Interviewer: The target is 30S ribosomal protein S14 from Ancylobacter: MSLAQDRQRRRQLAEDYAARRRKFAPISEVEQQLKKLTHRLLRSEVAEAKAARRKASAATRAGSLAADLDLFTVNHG

The starting antibody Fv, numbered sequentially along each chain, is: VH: QVQLQESGPGLVKPSQTLSLTCTVSGGSITSSGSDWSWIRQPPGKGLEWIGVIYSLGITDYSPSLKSRVSISWDTSKNQFSLKLSSVTPADTAVYYCARLARTTTSELLSYWGQGTMVTVSS VL: QSALTQPPSVSGTPGQSVTISCAGANNNNVNPDRVSWYQQLPGTAPKLMIYKVSTRPSGIPDRFSGSKSGNTASLTISGLQAEDEADYYCASDGDNPPFVFGTGTKLTVL

In silico complex, binder last:
């Protein structure tokens, strides 16, 4: 399941949660699903960020024969 | 006892974003059964509910403000925050943060901060 | 936001009873069984006085009582005292917005 699909499903569950709160409807199942999906999304986002850093570092090494010593460009988020 | 304290600039210029923070002590903002709200009161006028952040970080807002409002939290600092964009002088008010307690049959605002006055003026 | 309608002001003399009403204009979005009441003394934050129509939190004097009839909730203050002079708001949960305040009532103690 893609990260974009997981984010869309989280948005849908969050809307369902809020709608249930407004009507005092049961929330336990939706709450459990939100907790599981949030945890999965955090792991996927960390893995994606690590892959992006490896790719940026490889590009920097390939271009840094001109003596650029920036270790990583991590100042974006 | 849970305690709440608002902080932020008292003066904001028109068209800017109003930004306030509520610091919670005596309890965790992620505790089940506790949700966190912002309320405002223009000088000499009534109370207006702005929105809530639930224990899962999920938000809900007053329809009249929804297009301009964002509530967020920083659970590591035990704080939640209000941002209101594109302000006008009509947004001048005392802003309160409060704990919204959920019972099986109702929600109620059990603890309030002291309030902070925000003036929107050139 | 849809509002709970309260009288703009009420007054009474010490020792009397006063009643403040709270009515939804179109009740589909407001639950009369979930009304709460807040007292706001001058210059202070609101304080919860009554919830679930008639339940007092610990520390609230029993001269503050709540009731409902149909779609109208009421706060009654008996044995009126000078320190009761304040603004009073009802509130209820609803569908949209999920929480709504009444228009507010200024109580003057003569």
């Amino acid at each position: 399941m893609s990260l974009a699909q997981d984010r869309q499903r989280r948005r849908q569950l969050a809307e369902d949660y809020a709608a249930r709160r407004r009507k005092f409807a049961p929330i336990s199942e939706v709450e459990q699903q939100l907790k599981k999906l949030t945890h999965r999304l955090l792991r996927s986002e960390v893995a994606e960020a690590k892959a992006a850093r490896r790719k940026a570092s490889a590009a920097t090494r390939a271009g840094s024969l001109a003596a650029d010593l920036d270790l990583f460009t991590v100042n974006h988020g | 006892q849970v305690q709440l304290q608002e902080s932020g600039p008292g003066l904001v210029k028109p068209s800017q974003t109003l930004s306030l923070t509520c610091t919670v002590s005596g309890g965790s903002i992620t505790s089940s059964g506790s949700d966190w709200s912002w309320i405002r009161q223009p000088p000499g006028k009534g109370l207006e509910w702005i929105g809530v952040i639930y224990s899962l970080g999920i938000t809900d807002y007053s329809p009249s403000l929804k297009s301009r409002v964002s509530i967020s939290w920083d659970t590591s600092k035990n704080q939640f925050s209000l941002k209101l964009s594109s302000v006008t002088p009509a947004d001048t008010a005392v802003y309160y943060c409060a704990r919204l307690a959920r019972t099986t049959t109702s929600e109620l605002l059990s603890y309030w901060g002291q309030g902070t006055m925000v003036t929107v003026s050139s | 936001q849809s509002a709970l309608t309260q009288p703009p002001s009420v007054s009474g003399t010490p020792g009397q009873s006063v009643t403040i009403s709270c009515a939804g204009a179109n009740n589909n979005n407001v639950n009369p069984d979930r009304v709460s009441w807040y007292q706001q003394l001058p210059g202070t934050a609101p304080k919860l006085m009554i919830y679930k129509v008639s339940t007092r939190p610990s520390g609230i004097p029993d001269r503050f009582s709540g009731s409902k009839s149909g779609n109208t909730a009421s706060l009654t203050i008996s044995g009126l005292q000078a320190e009761d002079e304040a603004d009073y708001y009802c509130a209820s949960d609803g569908d949209n917005p999920p929480f709504v305040f009444g228009t507010g009532t200024k109580l003057t103690v003569l």

Designer: Every structure and binding outcome here is predicted, not measured.

Interviewer: The first mutant pairs heavy-chain Y54E with light-chain D95E. The tyrosine rests against target Tyr17 and Arg21, and the aspartate salt-bridges target Lys23. What is the expected effect?

Designer: Binding is expected to fall sharply, and no reliable pose emerges. Glutamate probably cannot replace the ring's broad packing surface, though either swap could be responsible.

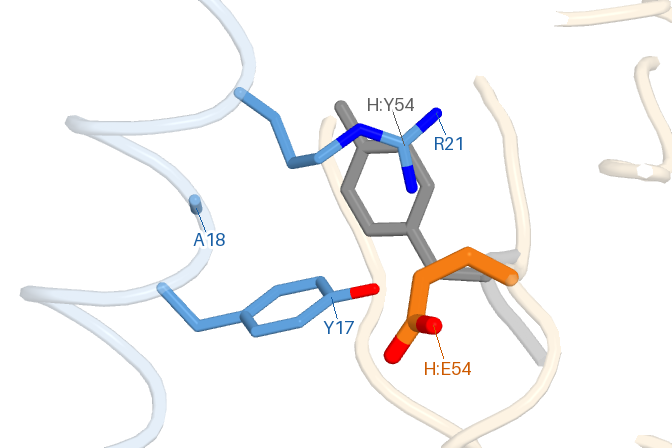
Heavy-chain Y54E overlaid on the earlier pose, with the old side chain gray, the new one orange, and target Tyr17, Ala18 and Arg21 blue. The close-ups each come from a single predicted structure, whose polar contacts are dashed; the description keeps to bonds found in a majority of the models.

Interviewer: Next come heavy-chain L56Q and T105P with light-chain R34K and P98I. On the target, the leucine contacts Tyr17, Glu31, Leu34 and Lys35, the threonine grazes Phe24, the arginine meets Phe24 and the proline meets Arg22. Are these likely to hurt?

Designer: Yes, badly, by prediction, and the placement becomes uncertain. Polar glutamine may suit that partly greasy patch poorly.

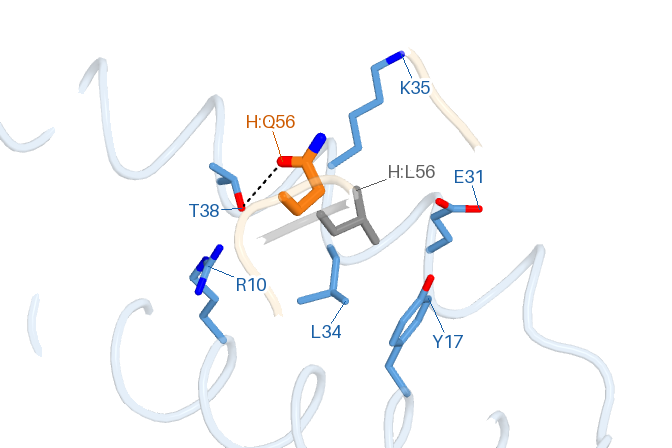
Heavy-chain L56Q near target Tyr17, Glu31, Leu34 and Lys35.

Interviewer: Would heavy-chain I58F and T105L strengthen the grip? The isoleucine sits against target Ala14 and Tyr17, while the threonine skims target Phe24.

Designer: No, the modelled grip is far weaker, with no settled pose. Phenylalanine may be too bulky so close to the helix.

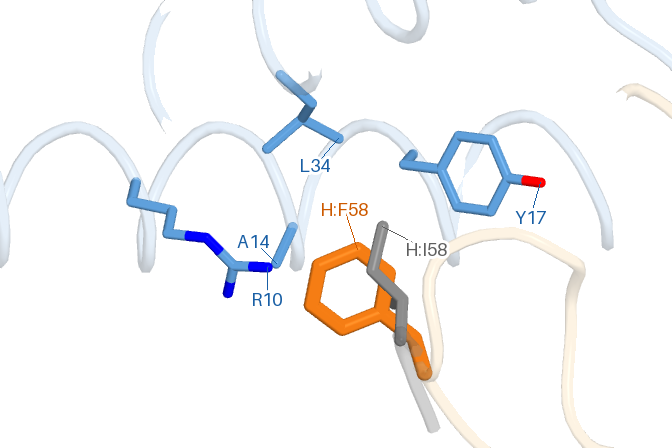
Heavy-chain I58F near target Ala14 and Tyr17.

Interviewer: Take heavy-chain S55G and T104V with light-chain R34W and P98L. The serine brushes target Tyr17 and Glu31, the threonine brushes target Phe24, and the light-chain pair contacts target Phe24 and Arg22. Is affinity enhanced?

Designer: No, predicted affinity is diminished. Without a dependable structure, the contacts cannot explain why.

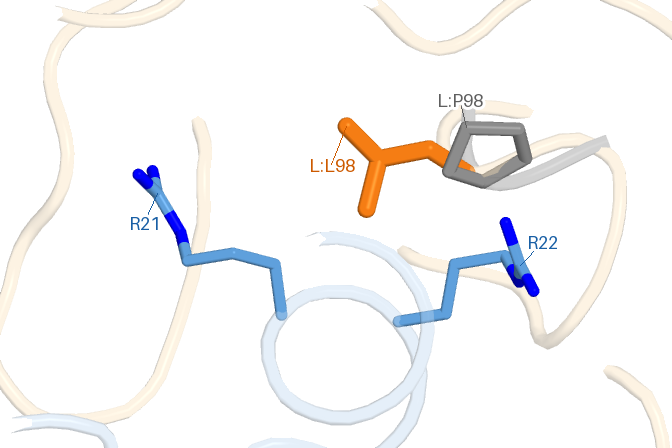
Light-chain P98L beside target Arg21 and Arg22.

Interviewer: Heavy-chain Y54R and light-chain D95R replace the ring against target Tyr17 and Arg21 and the bridge to target Lys23. Does this mutant bind more or less avidly?

Designer: Far less avidly in the prediction, which finds no clear pose. Both arginines plausibly repel the target's positive side chains.

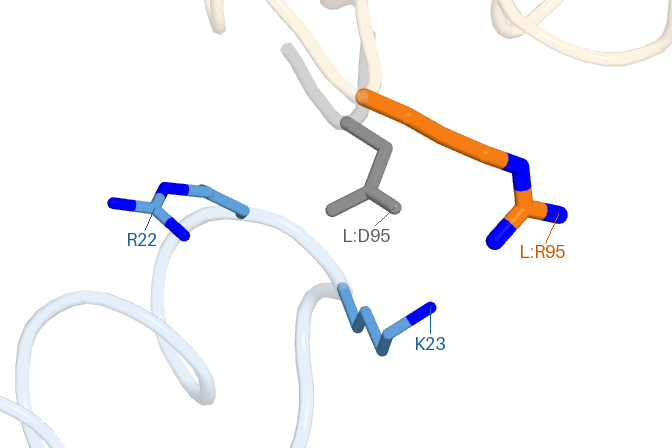
Light-chain D95R overlaid on the earlier pose, near target Arg22 and Lys23.

Interviewer: What should heavy-chain Y54R, R102K and S106I with light-chain D95Q do? On the target, the old residues respectively touch Tyr17 and Arg21, lie against Arg21, graze Phe24 and bridge Lys23.

Designer: They are expected to diminish binding greatly. The new contacts are unclear, but losing the aromatic ring is again a suspect.

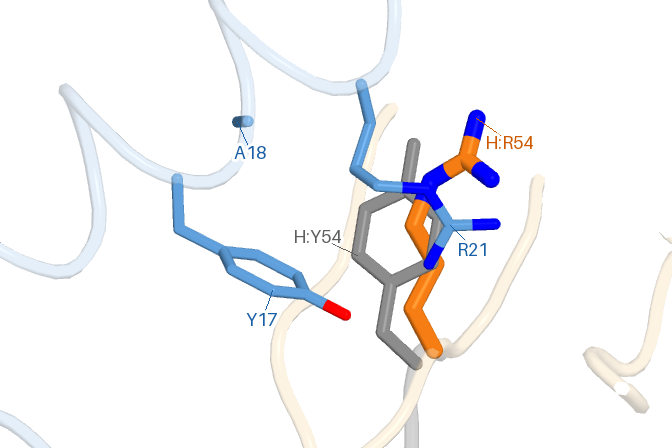
Heavy-chain Y54R near target Tyr17, Ala18 and Arg21.

Interviewer: Heavy-chain D60R and light-chain D95R change the aspartates that bridge target Arg22 and Lys23. Is the interaction likely to suffer?

Designer: Yes, a severe loss is predicted, with no trustworthy pose. Reversing both charges probably turns attraction into repulsion.

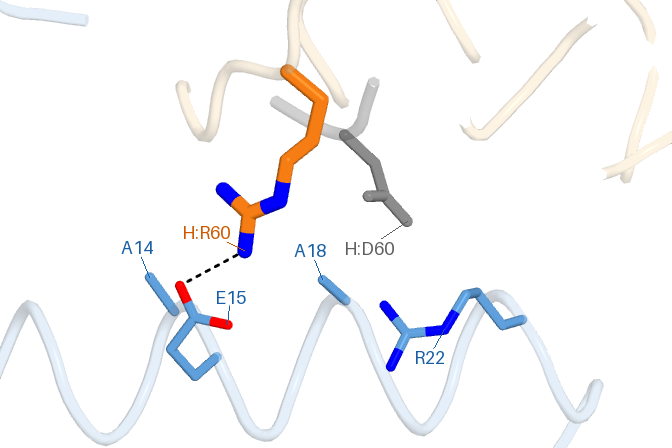
Heavy-chain D60R near target Glu15, Ala18 and Arg22.

Interviewer: At those same bridges, would heavy-chain D60L and light-chain D95E tighten the hold?

Designer: No, the computed hold weakens and the placement is unsure. Leucine cannot form a salt bridge to target Arg22, and the longer glutamate may also contribute.

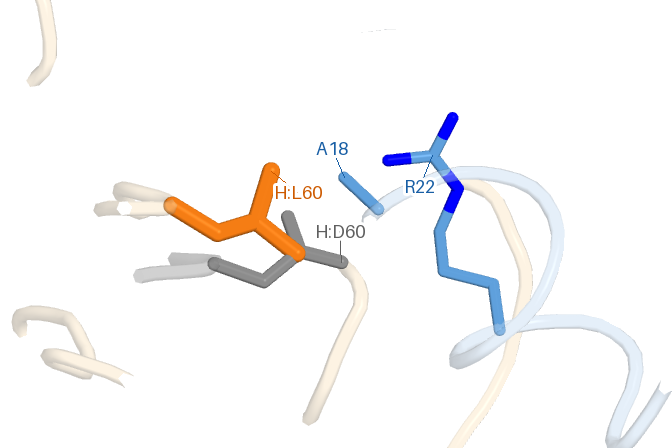
Heavy-chain D60L beside target Ala18 and Arg22.

Interviewer: Now consider heavy-chain I58V and light-chain P32L. The isoleucine contacts target Ala14 and Tyr17, while the proline has no consistent partner. Does affinity exceed the incumbent's?

Designer: Yes, predicted affinity is enhanced, and this mutant becomes the incumbent. Valine keeps both contacts, while the leucine finds no steady one. The smaller branched side chain may fit the helix more comfortably, but neither swap is tested alone.

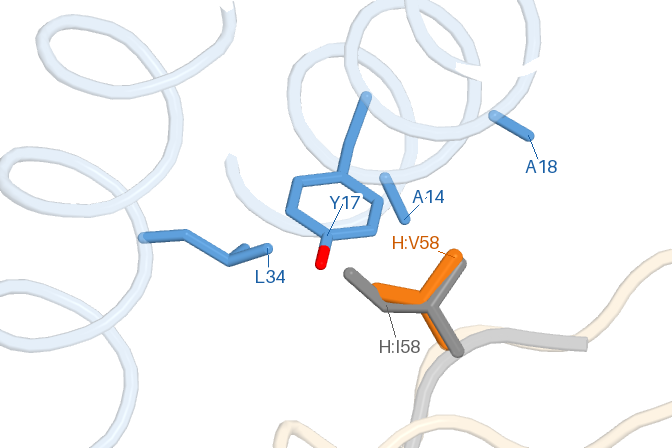
Heavy-chain I58V beside target Ala14 and Tyr17.

Interviewer: Next are heavy-chain L56F, G57S and D60Y with light-chain N31Q. The leucine covers the patch around target Leu34, and its backbone hydrogen-bonds to target Arg10, which the glycine grazes. The aspartate holds target Ala18 and Arg22, and the asparagine meets target Phe24. More avid or less?

Designer: Far less avid, as modelled, with no convincing pose. Crowding by two new rings and loss of the salt bridge are plausible causes.

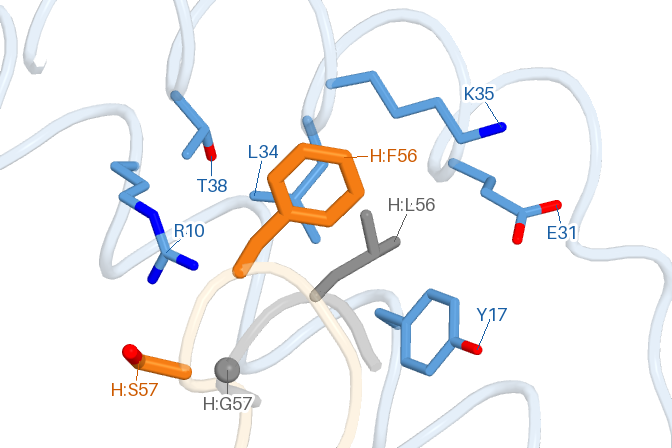
Heavy-chain L56F and G57S overlaid on the earlier pose, near target Arg10, Tyr17 and Leu34.

Interviewer: What do you expect from heavy-chain Y54F and light-chain N31D? The tyrosine leans on target Tyr17 and Arg21, the asparagine on target Phe24.

Designer: Much weaker predicted binding. Phenylalanine keeps both contacts and adds target Ala18, while the aspartate loses target Phe24. That loss, the new charge or the missing hydroxyl could matter.

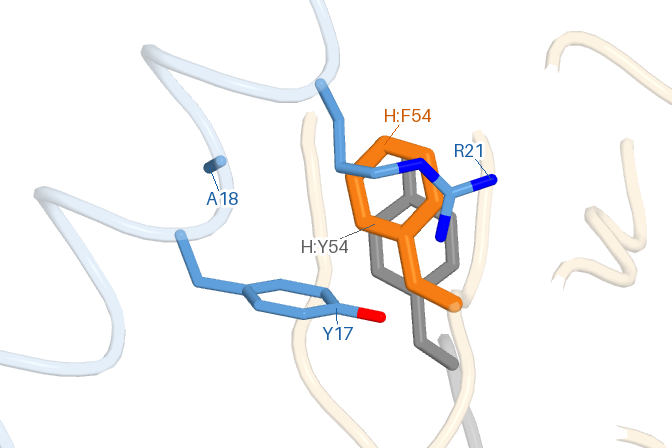
Heavy-chain Y54F with target Tyr17, Ala18 and Arg21.

Interviewer: Light-chain D93G and D95N alter a contact with target Phe24 and the bridge to target Lys23. Is that likely to hurt?

Designer: No, predicted binding stays about the same, so the incumbent remains. The glycine loses contact, the asparagine makes a backbone hydrogen bond to target Arg22, and the pose shifts. Heavy-chain Leu56 leaves target Tyr17, but heavy-chain Arg102 and Glu107 and light-chain Arg34 gain contacts with target Arg21, Phe24 and Arg22, respectively, perhaps compensating.

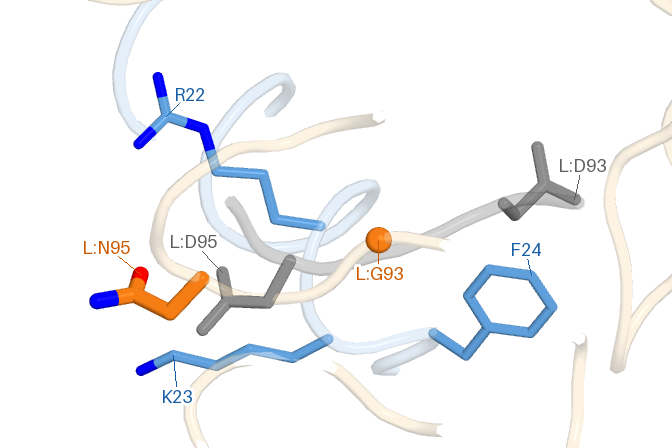
Light-chain D95N and D93G near target Arg22, Lys23 and Phe24.

Interviewer: Would heavy-chain L56I, S106T and E107D with light-chain D93N strengthen the grip? The leucine touches target Arg10, Tyr17, Glu31, Leu34 and Lys35, the serine and glutamate lack steady partners, and the aspartate meets target Phe24.

Designer: Yes, the modelled grip strengthens, making this the incumbent. Isoleucine keeps target Tyr17, Glu31 and Leu34, and asparagine keeps target Phe24. The threonine and new aspartate graze that ring, the latter also target Arg21. In the shifted pose, the bridge to target Lys23 disappears, while heavy-chain Arg102 lies against target Arg21 and hydrogen-bonds to its backbone. That reseating may explain the gain, which belongs to the swaps jointly.

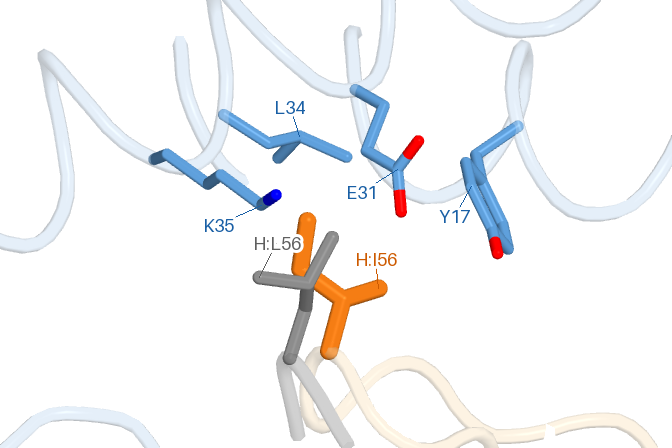
Heavy-chain L56I near target Tyr17, Glu31, Leu34 and Lys35.

Interviewer: Do heavy-chain G57S and light-chain N93G enhance affinity? The glycine has no stable contact, and the asparagine rests on target Phe24.

Designer: No, computed affinity drops. Serine only brushes target Arg10, and the target Phe24 contact goes. Heavy-chain Arg102 rearranges its hydrogen bonding, and light-chain Asp95 gains a bridge to target Arg22. Glycine at light-chain 93 is tolerated in an earlier mutant, so the serine or the context may matter.

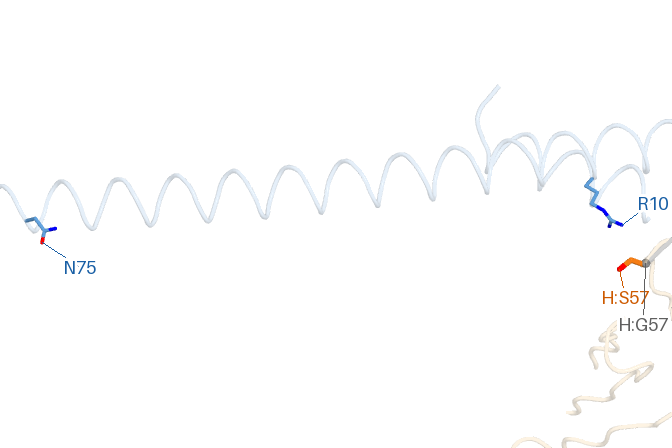
Heavy-chain G57S near target Arg10 and Asn75.

Interviewer: Consider heavy-chain Y54R and T59S with light-chain R34L and P98M. On the target, the old residues respectively contact Tyr17 and Arg21, skim Ala18, meet Phe24 and meet Arg22. Is binding more or less avid?

Designer: Much less avid, by prediction, with the pose unresolved. Arginine again seems a poor substitute for tyrosine, though other contacts change too.

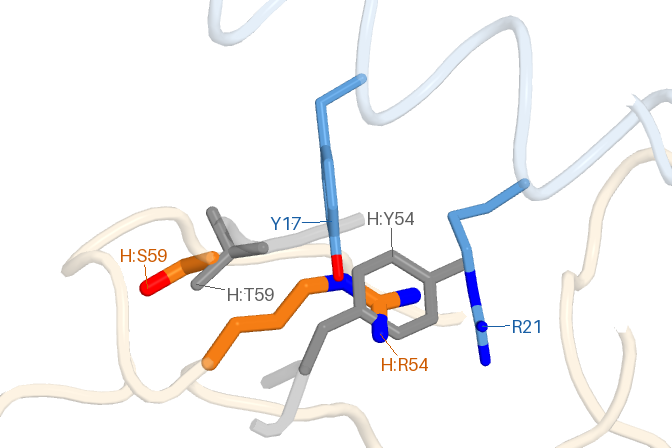
Heavy-chain Y54R and T59S near target Tyr17 and Arg21.

Interviewer: What effect should heavy-chain V58W and light-chain D95Y have? The valine sits on target Ala14 and Tyr17, and the aspartate just reaches target Arg22 and Lys23.

Designer: Binding is expected to drop steeply, leaving no credible pose. Tryptophan probably overfills the valine's space.

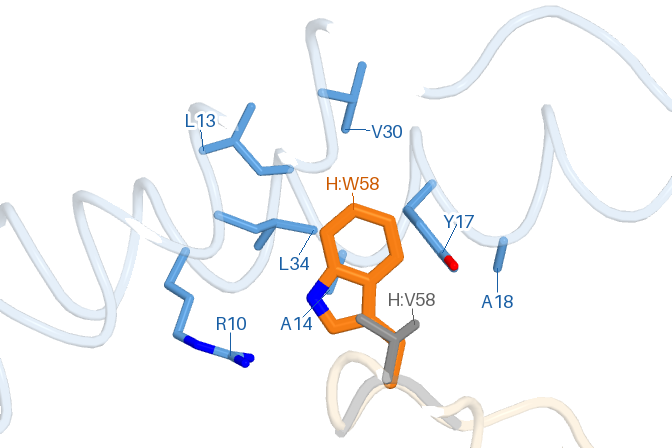
Heavy-chain V58W overlaid on the earlier pose, near target Ala14, Tyr17 and Leu34.

Interviewer: Heavy-chain V58M and T105H change that same valine and a threonine grazing target Phe24. Are they likely to hurt?

Designer: Yes, the predicted damage is large, and the contacts are uncertain. Even flexible methionine may be too long, although the histidine could share the blame.

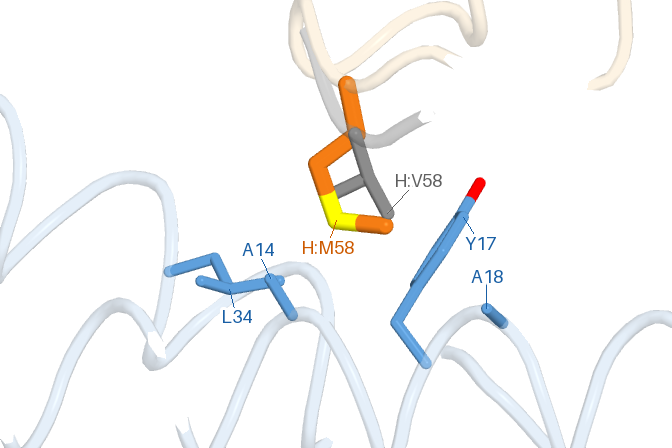
Heavy-chain V58M beside target Ala14 and Tyr17.

Interviewer: Would heavy-chain D35Y and T106L with light-chain R34M and D95W tighten binding? On the target, the old residues respectively salt-bridge Arg21, brush Phe24, rest on Phe24, and skim Arg22 and Lys23.

Designer: No, modelled binding is far weaker, without a reliable placement. Losing the bridge while adding bulk is a likely reason.

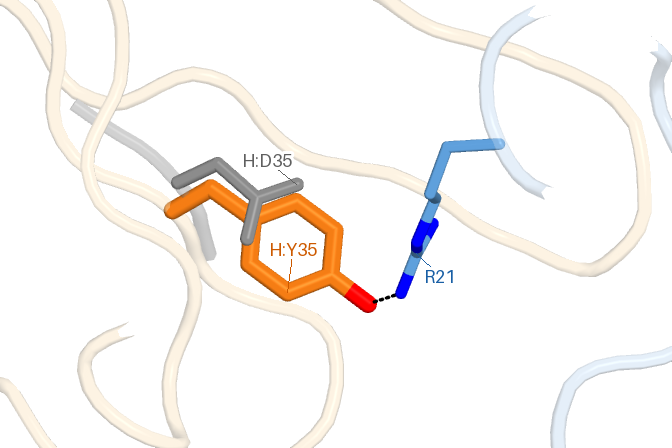
Heavy-chain D35Y beside target Arg21.

Interviewer: Which design comes out best overall?

Designer: The incumbent carrying heavy-chain L56I, I58V, S106T and E107D with light-chain P32L and D93N. It is predicted to bind far better than the start, with moderate confidence in its interface.

Its sequence is: VH: QVQLQESGPGLVKPSQTLSLTCTVSGGSITSSGSDWSWIRQPPGKGLEWIGVIYSIGVTDYSPSLKSRVSISWDTSKNQFSLKLSSVTPADTAVYYCARLARTTTTDLLSYWGQGTMVTVSS VL: QSALTQPPSVSGTPGQSVTISCAGANNNNVNLDRVSWYQQLPGTAPKLMIYKVSTRPSGIPDRFSGSKSGNTASLTISGLQAEDEADYYCASNGDNPPFVFGTGTKLTVL

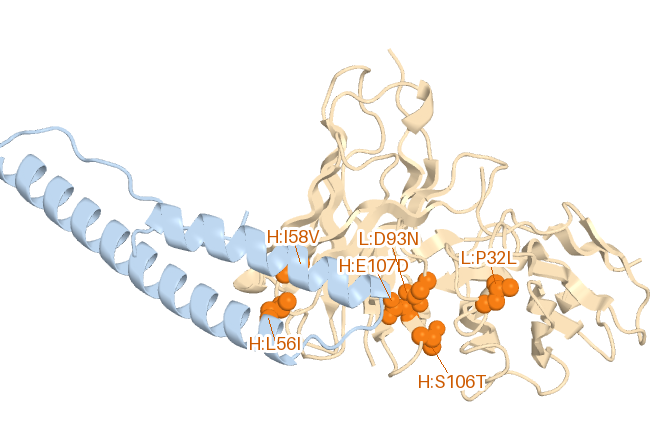
The final complex, with the target pale blue, the binder pale orange and changed side chains as orange spheres.

Interviewer: What does this target want from a binder?

Designer: The predictions favor compact packing around target Tyr17: tyrosine at heavy-chain 54, isoleucine at 56 and valine at 58. They favor acidic partners for the target's arginines, with heavy-chain Asp35 bridging target Arg21 and heavy-chain Asp60 bridging target Arg22, which light-chain Pro98 also contacts. The bridge to target Lys23 appears dispensable.

In the target's loops, Phe24 is met by heavy-chain Arg102 and light-chain Arg34 and Asn93, whose flat polar groups can lie against a ring, while target Asn75 meets heavy-chain framework Trp73.

The predictions disfavor replacing heavy-chain Tyr54, enlarging heavy-chain 56 or 58, removing those two heavy-chain aspartates, or putting arginine opposite target Arg22 and Lys23. Because every mutant combines swaps, each preference remains an inference.